# Nanobody edits against a Maritalea myrionectae DUF736 domain-containing protein

Target sequence: MTNEPNIIRFESAEIIGSKGEGRLATLTFDELIFAEPVNSDNEKAPTHQLFANSPRGARVQIGAIWQRENQKGEPYLSITIPQLHFRANLGKAAGQDEQEVQAIIPWNS

Starting nanobody, numbered sequentially rather than by an antibody scheme: QVQLQESGGGLVQPGGSLRLSCAASGSSIRRAALGWYRQPPGKQREWVATISYLGRTKYADSVKGRFAISRDNAKNTVYLQMNDLKPEDTAVYYCNAALLRLESWGQGTQVTVSS

Predicted starting complex, target first:
């Protein structure tokens, strides 16, 4: 599961509050990524901070996961990785009914 | 997972008012979309009102202008103020919390509108 490109798996179906691990693969970036939950009383704060390892093994914060709201008022999760100019939504992975398994769906794909 | 418990139901005359409360425990509702649904006698459960995690409200046409949903995240509670009640509002009212694809439901509270 963690080797499948553009999938992130969380440790619990209650994604907000649980750790996640996955792989982000783009034309210029193909690395394992790690989501660490953020505990905050602010519902507009990130739900997670995102990390990747540098080539020599340093853990680098690369971005965040955010809760957003569509036009119907329904919540969804999105990813930003500023250094890559990368934005994506999290959504249902093809062939998966488990909420723990999320597809990384780039905004302009 | 959040556990939900409704209260505030009862018997009321047409034109009267009731305020339903739904207390959540186990988890915060702060990031959840919250809603009220009702099941009239002999009918399927129907949607009444929703309030998003950012406070945006929506209502079924049958209750617009008469019902008001609100949330108090600090008290972990959602409310339904019901005014100008009509006999057709008679139902068991259920509280719902949804976050992403997870849902939780309360046990329901009876509202009866009768002369």
């Amino acid at each position: 599961m963690t080797n499948e490109p553009n999938i992130i798996r969380f440790e619990s179906a209650e994604i907000i509050g649980s750790k996640g691990e996955g792989r982000l693969a783009t034309l210029t970036f193909d690395e394992l990524i790690f989501a660490e939950p953020v505990n905050s009383d602010n519902e507009k704060a990130p739900t997670h901070q995102l990390f990747a390892n540098s080539p020599r093994g340093a853990r680098v914060q690369i971005g965040a996961i955010w809760q957003r709201e569509n036009q119907k008022g329904e919540p969804y999760l999105s990813i930003t990785i500023p250094q890559l100019h990368f934005r994506a939504n999290l959504g249902k992975a093809a062939g998966q009914d488990e909420q723990e398994v999320q597809a990384i769906i780039p905004w302009n794909s | 997972q959040v556990q939900l418990q409704e209260s505030g139901g009862g018997l009321v005359q047409p034109g009267g008012s009731l305020r339903l409360s739904c207390a959540a425990s186990g988890s915060s509702i702060r990031r959840a979309a919250l809603g009220w649904y009702r099941q009239p006698p002999g009918k399927q459960r129907e949607w009444v009102a929703t309030i998003s995690y950012l406070g945006r409200t929506k209502y079924a046409d049958s209750v617009k202008g008469r019902f008001a949903i609100s949330r108090d995240n600090a008290k972990n509670t959602v409310y339904l103020q019901m005014n100008d009640l009509k006999p057709e509002d008679t139902a068991v009212y259920y509280c719902n919390a949804a976050l992403l694809r997870l849902e939780s439901w309360g046990q329901g509270t009876q509202v009866t509108v009768s002369s």

All structures and binding effects here were computed, and none is an experimental finding.

## Round 1: Lys54

The binder was modified with lysine in place of Leu54, and its predicted affinity fell. This CDR2 leucine had touched the target's Lys44 and Glu69, whereas lysine reached only Glu69. A positive charge may have been unwelcome beside Lys44. The starting design remained the parent sequence.

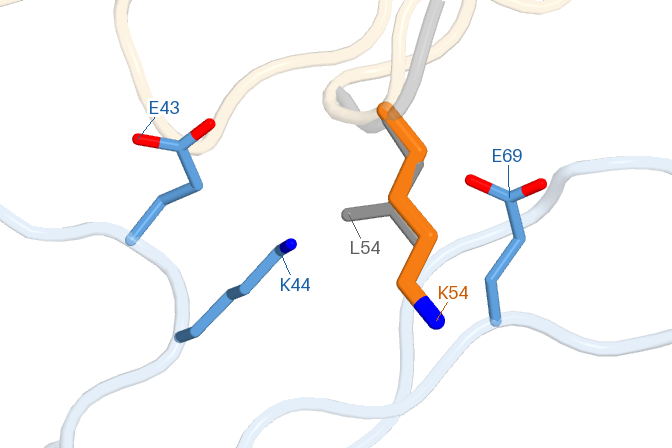
Lysine (orange) in place of Leu54 (gray), with target Glu43, Lys44 and Glu69 (blue). Here and below, any dashes link polar atoms that lie close in one sampled model; only those that persist from model to model count as bonds in the text.

## Round 2: Phe53, Lys54 and Phe100

Phenylalanine in place of Tyr53, lysine in place of Leu54 and phenylalanine in place of Leu100 seemed to leave predicted affinity lower. In CDR2, position 53 lost its hydrogen bond to the target's Gln67 backbone, and Lys54 again missed the target's Lys44. In CDR3, Phe100 traded the target's Ile15 for Ile16 and Pro75. Round 1 made the lysine a likely contributor. None of the edits was kept.

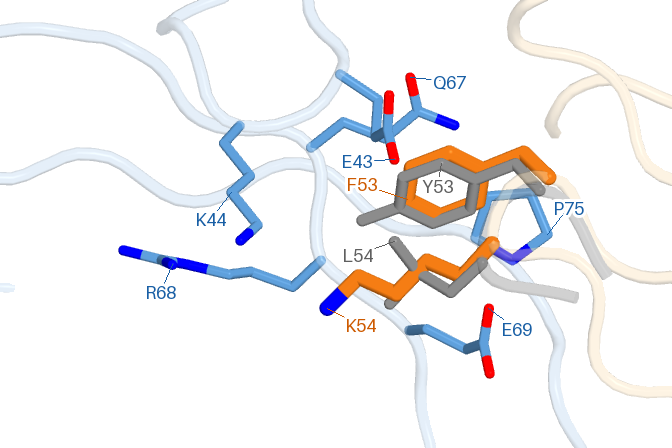
Phenylalanine in place of Tyr53 and lysine in place of Leu54, with target Lys44, Gln67 and Glu69.

## Round 3: Asp101

Aspartate in place of Arg101 was evaluated, and this binder was predicted to bind more weakly than the parent sequence. The CDR3 arginine had hydrogen-bonded to the target's Gln99 through both backbone and side chain. Aspartate only touched it, and put a negative charge near the target's acidic Asp97 and Glu98, a plausible further cost. Arg101 stayed.

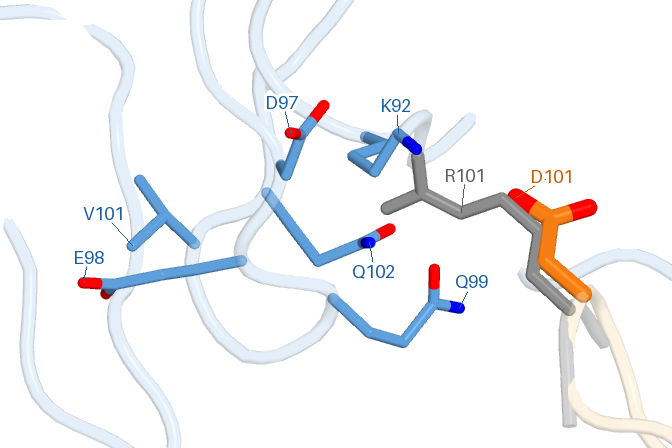
Aspartate in place of Arg101, with target Asp97, Glu98 and Gln99.

## Round 4: Phe100

For the variant with phenylalanine in place of Leu100, predicted binding strength grew. The ring kept leucine's contacts with the target's Ile15, Tyr76 and Leu77 and extended to Leu90 and Gln102, probably filling this largely hydrophobic patch better. The variant became the parent sequence.

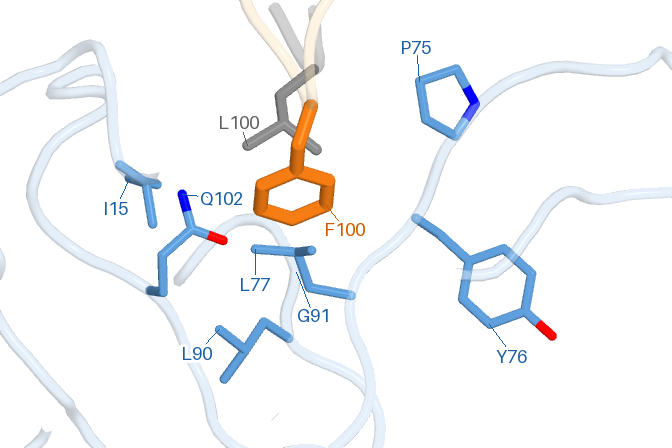
Phenylalanine in place of Leu100, with target Ile15, Tyr76, Leu77 and Leu90.

## Round 5: Lys54

The new parent sequence was modified with lysine in place of Leu54, and its predicted affinity fell sharply. Contact with the target's Lys44 vanished again, and the binder's Arg30 and Arg31 lost contacts with the target's Glu43. The disturbance apparently spread along that target loop. Leu54 was retained.

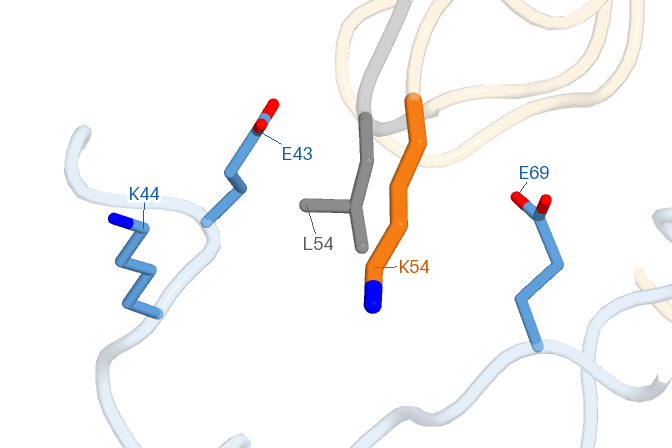
Lysine in place of Leu54, with target Glu43, Lys44 and Glu69.

## Round 6: Tyr31

Tyrosine in place of Arg31 appeared to leave predicted affinity much lower. This CDR1 arginine had hydrogen-bonded to the backbone of the target's Glu43, Ala45 and Pro46. Tyrosine still touched the target's Ile16, Thr47 and Gln67 but made none of those bonds. A rigid, neutral ring probably suited the loop less than a flexible, positive chain. The edit was dropped.

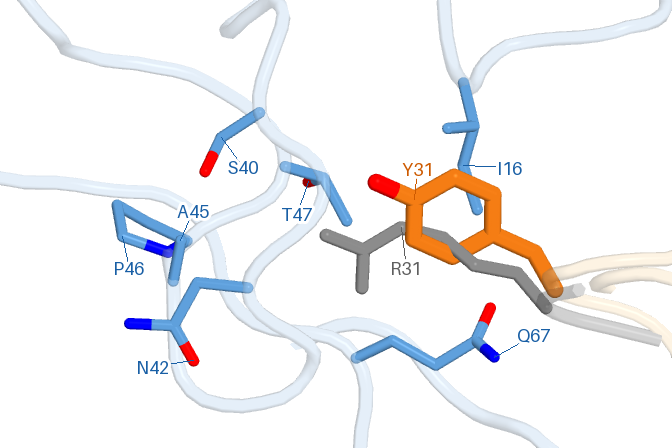
Tyrosine in place of Arg31, with target Ile16, Ala45, Pro46 and Gln67.

## Round 7: Met102

Methionine in place of Leu102 was evaluated, and this binder was expected to bind about as strongly as the parent sequence. The CDR3 leucine had rested against the target's Glu14, and methionine added Ala13. These similarly sized nonpolar residues seemed interchangeable here, and Leu102 stayed.

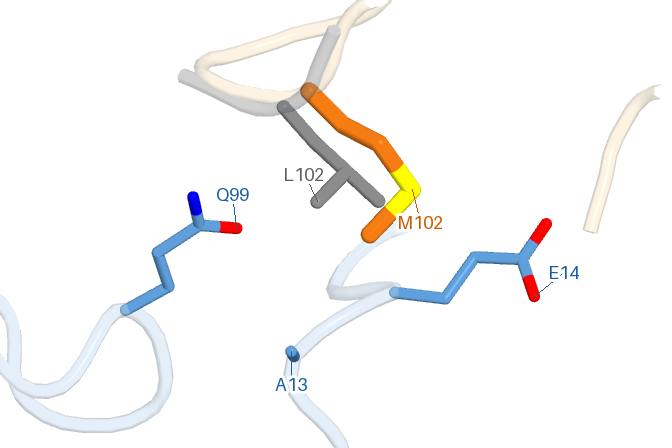
Methionine in place of Leu102, with target Ala13 and Glu14.

## Round 8: Phe53

For the variant with phenylalanine in place of Tyr53, predicted binding strength was roughly unchanged. The ring still lay against the target's Glu43, Gln67 and Arg68, but lost contact with Glu69 and the hydrogen bond to the Gln67 backbone. The hydroxyl therefore looked dispensable. The parent sequence kept tyrosine.

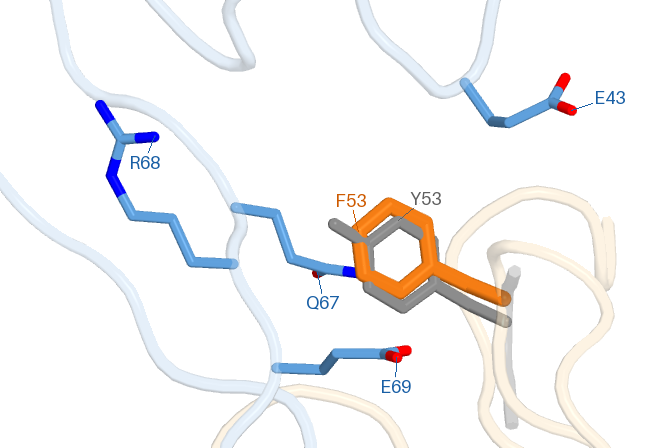
Phenylalanine in place of Tyr53, with target Glu43, Gln67, Arg68 and Glu69.

## Round 9: Phe54

The binder was modified with phenylalanine in place of Leu54, and its computed affinity fell steeply. The ring touched the target's Lys44 but lost Glu69, the reverse of lysine's pattern. Leucine, which was retained, seemed to have the shape to reach both, although contacts alone hardly explained so large a drop.

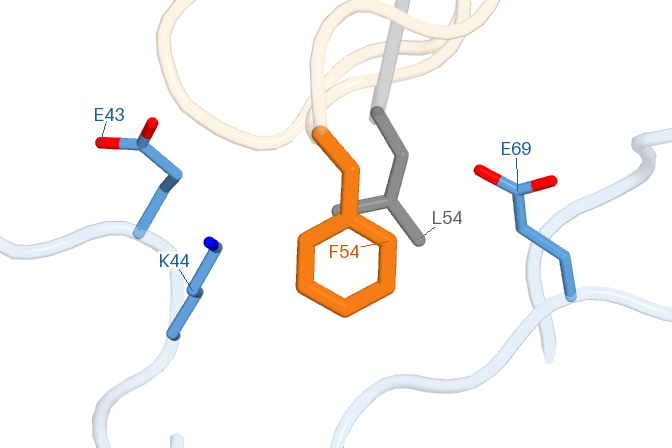
Phenylalanine in place of Leu54, with target Lys44 and Glu69.

## Round 10: Lys31, Phe53 and His100

Lysine in place of Arg31, phenylalanine in place of Tyr53 and histidine in place of Phe100 seemed to leave predicted affinity about where it was. Lys31 lost arginine's bonds to the target's Glu43 loop, and Phe53 touched only the target's Gln67 and Arg68. His100 gave up the target's Ile15 but hydrogen-bonded to Gln102 and the backbone of Leu77 and Leu90. Gains may have offset losses. The parent sequence was unchanged.

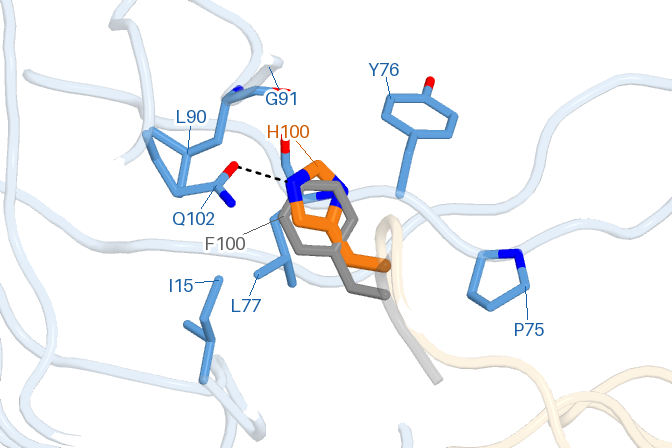
Histidine in place of Phe100, with target Ile15, Leu77, Leu90 and Gln102.

## Round 11: Asp27, Tyr56 and Leu100

Aspartate in place of Ser27, tyrosine in place of Arg56 and leucine in place of Phe100 were evaluated together, and this binder was predicted to bind far more weakly than the parent sequence. In CDR1, Asp27 replaced a hydrogen bond to the target's Glu14 with a like charge. In CDR2, Tyr56 only grazed the target's Glu69, where arginine had rested. Leu100 undid round 4, losing the target's Leu90 and Gln102. Each could have contributed, and all were discarded.

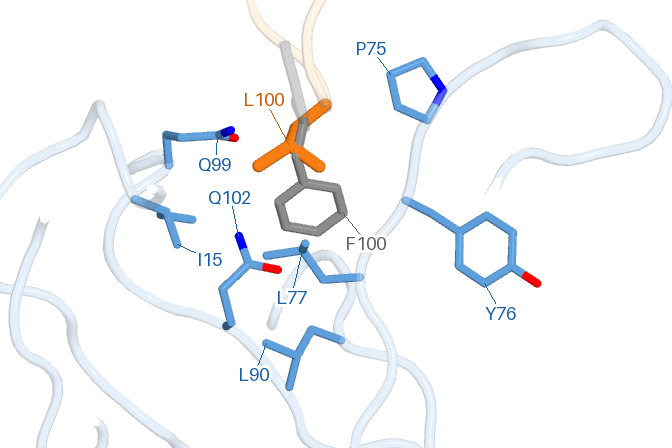
Leucine in place of Phe100, with target Tyr76, Leu77, Leu90 and Gln102.

## Round 12: Leu33

For the variant with leucine in place of Ala33, modelled binding strength grew. The CDR1 alanine had scarcely reached the target's Gly73 and Pro75, while leucine settled against Gly73 and Glu74. The longer nonpolar chain probably filled a gap over this strand. The variant became the parent sequence.

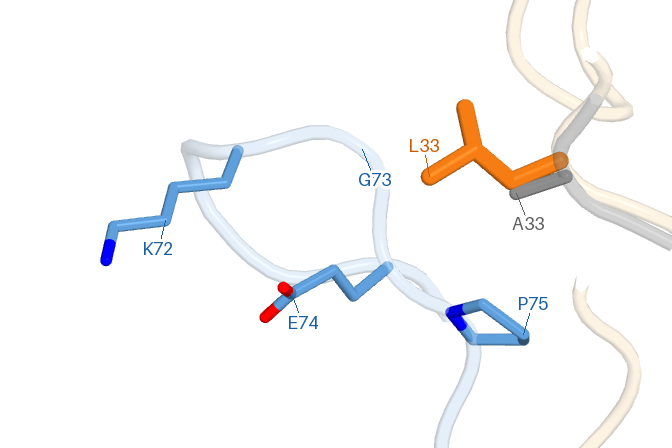
Leucine in place of Ala33, with target Gly73, Glu74 and Pro75.

## Round 13: Tyr32, Phe53 and Lys98

The binder was modified with tyrosine in place of Ala32, phenylalanine in place of Tyr53 and lysine in place of Ala98, and its predicted affinity rose. Neither alanine had engaged the target much. Now Tyr32 in CDR1 hydrogen-bonded to the target's Glu14, and Lys98 in CDR3 formed a salt bridge with the target's Glu74. Phe53 behaved as in round 8, where it was neutral, so the gain probably came from one or both of the other edits. All three entered the parent sequence.

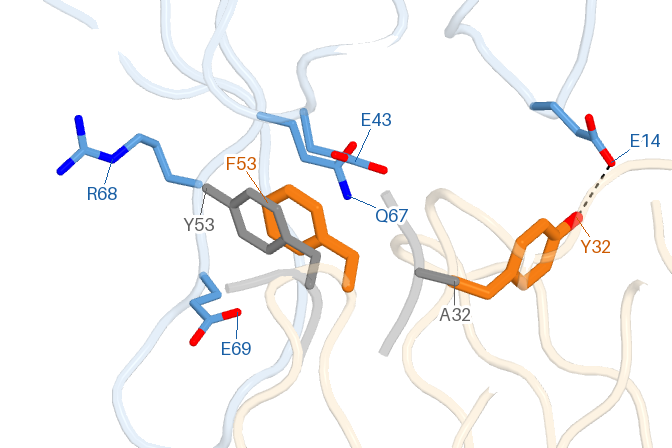
Phenylalanine in place of Tyr53 and tyrosine in place of Ala32, with target Glu14, Glu43 and Gln67.

## Round 14: Asn33, Ile100 and Gly102

Asparagine in place of Leu33, isoleucine in place of Phe100 and glycine in place of Leu102 appeared to leave predicted affinity far lower. Asn33 exchanged nonpolar contact for a hydrogen bond to the target's Gly73 backbone. Ile100 lost the target's Ile15, Ile16 and Gln99, and Gly102 made no lasting contact where leucine had covered the target's Ala13, Glu14 and Gln99. The combined loss of nonpolar surface was a likely cause. None was carried forward.

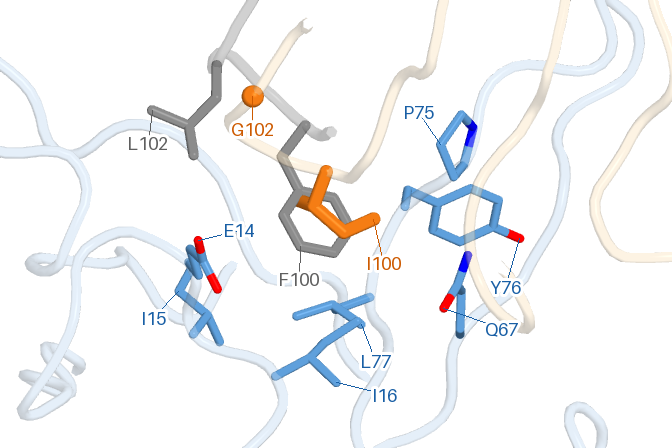
Isoleucine in place of Phe100 and glycine in place of Leu102, with target Glu14, Ile15 and Ile16.

## Round 15: Leu31, Tyr100 and Gln102

Leucine in place of Arg31, tyrosine in place of Phe100 and glutamine in place of Leu102 were evaluated together, and this binder was expected to bind much more weakly than the parent sequence. Leu31 lost arginine's side-chain hydrogen bonds to the target's Glu43 and Gln67. Tyr100 gained bonds to the target's Leu90, Gly91 and Gln102, while the binder's Gln102 bonded to the target's Ala13 but left Gln99. The binder's Ser27 and Tyr32 also released the target's Glu14. No single cause could be isolated, and the set was dropped.

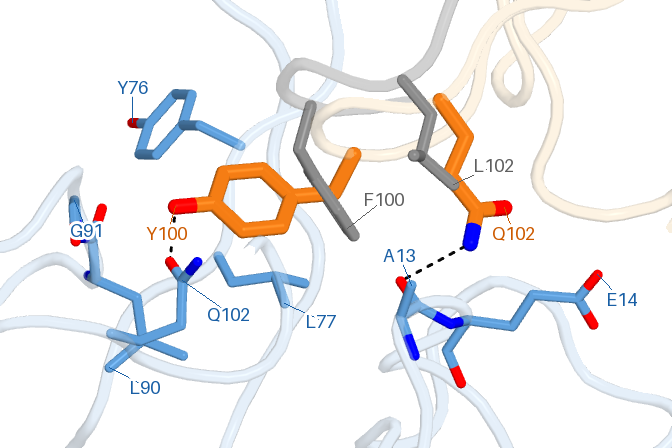
Tyrosine in place of Phe100 and glutamine in place of Leu102, with target Ala13, Leu90 and Gly91.

## Round 16: Ile30, Gly52 and Ser56

For the variant with isoleucine in place of Arg30, glycine in place of Ser52 and serine in place of Arg56, predicted binding strength shrank greatly. In CDR1, position 30 lost its salt bridge to the target's Glu43 and its bonds to the Ser40 and Asp41 backbone. In CDR2, positions 52 and 56 lost a hydrogen bond and a salt bridge, respectively, to the target's Glu69. The binder shifted on the target, suggesting that these residues had jointly anchored it. The parent sequence stood.

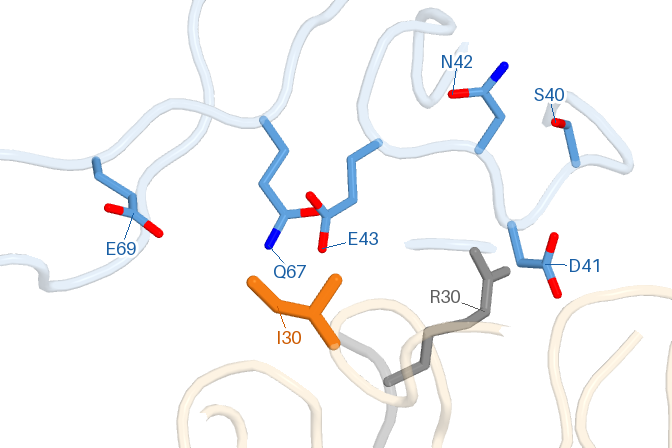
Isoleucine in place of Arg30, with target Ser40, Asp41 and Glu43.

## Round 17: Tyr101

The binder was modified with tyrosine in place of Arg101, and its predicted affinity fell. Tyrosine kept contact with the target's Lys92 and Gln99 and added a bond to the Lys92 backbone, but the binder's Tyr32 and Leu99 lost the target's Glu14. Like aspartate, it removed a positive charge near an acidic target loop, which may have mattered. Arg101 stayed.

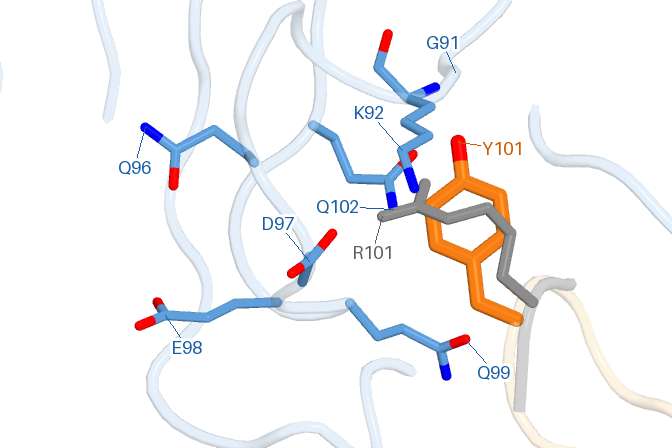
Tyrosine in place of Arg101, with target Lys92, Asp97, Glu98 and Gln99.

## Round 18: His33

Histidine in place of Leu33 seemed to leave predicted affinity lower. It hydrogen-bonded to the target's Gly73 backbone and touched Pro75, but lost leucine's close fit against Gly73 and Glu74. As with asparagine, a polar bond apparently made a poor substitute for that fit. Leu33 was retained.

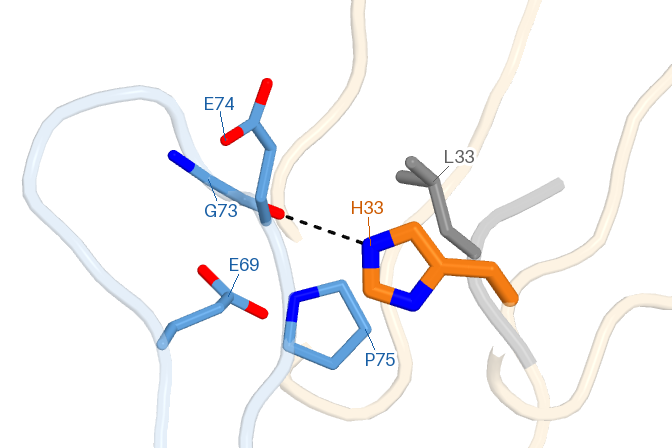
Histidine in place of Leu33, with target Gly73, Glu74 and Pro75.

## The final design and what the target wants

The best design was the one from round 13, carrying Tyr32, Leu33, Phe53, Lys98 and Phe100. It had a confidently modelled interface and was predicted to bind far more strongly than the starting nanobody.

Final sequence: QVQLQESGGGLVQPGGSLRLSCAASGSSIRRYLLGWYRQPPGKQREWVATISFLGRTKYADSVKGRFAISRDNAKNTVYLQMNDLKPEDTAVYYCNAKLFRLESWGQGTQVTVSS

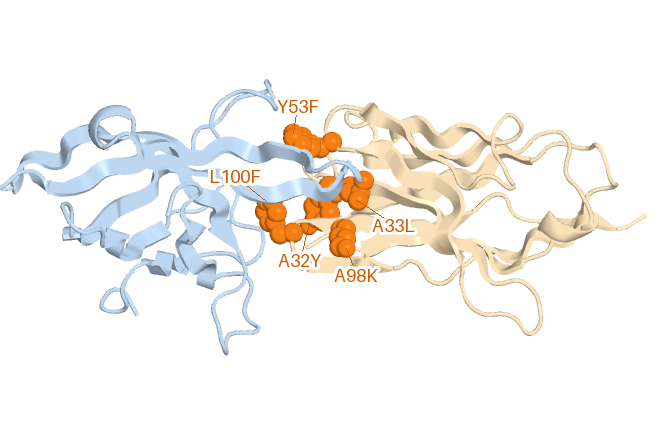
The final complex, with the target pale blue, the binder pale orange and side chains that differ from the start as orange spheres.

The predictions favored positive and hydrogen-bonding side chains facing the target's acidic residues. The binder's Arg30 and Arg31 met the Glu43 loop, its Ser52 and Arg56 met Glu69, its Ser27 and Tyr32 met Glu14, and its Lys98 met Glu74. Of these, only Arg31 was tested alone. Arginine was also preferred at binder position 101, beside the target's Gln99.

Elsewhere they favored well-fitted nonpolar residues: Phe100 against the target's Ile15, Tyr76 and Leu77, Leu33 over its Gly73 and Glu74, and Leu54 between its Lys44 and Glu69. Binder position 53 accepted phenylalanine or tyrosine, and 102 accepted leucine or methionine.

The predictions argued against lysine or phenylalanine at binder position 54, tyrosine at 31, aspartate or tyrosine at 101 and histidine at 33. Combinations that shrank the nonpolar side chains or removed the charged anchors also fared poorly, and added hydrogen bonds did not reliably raise predicted affinity.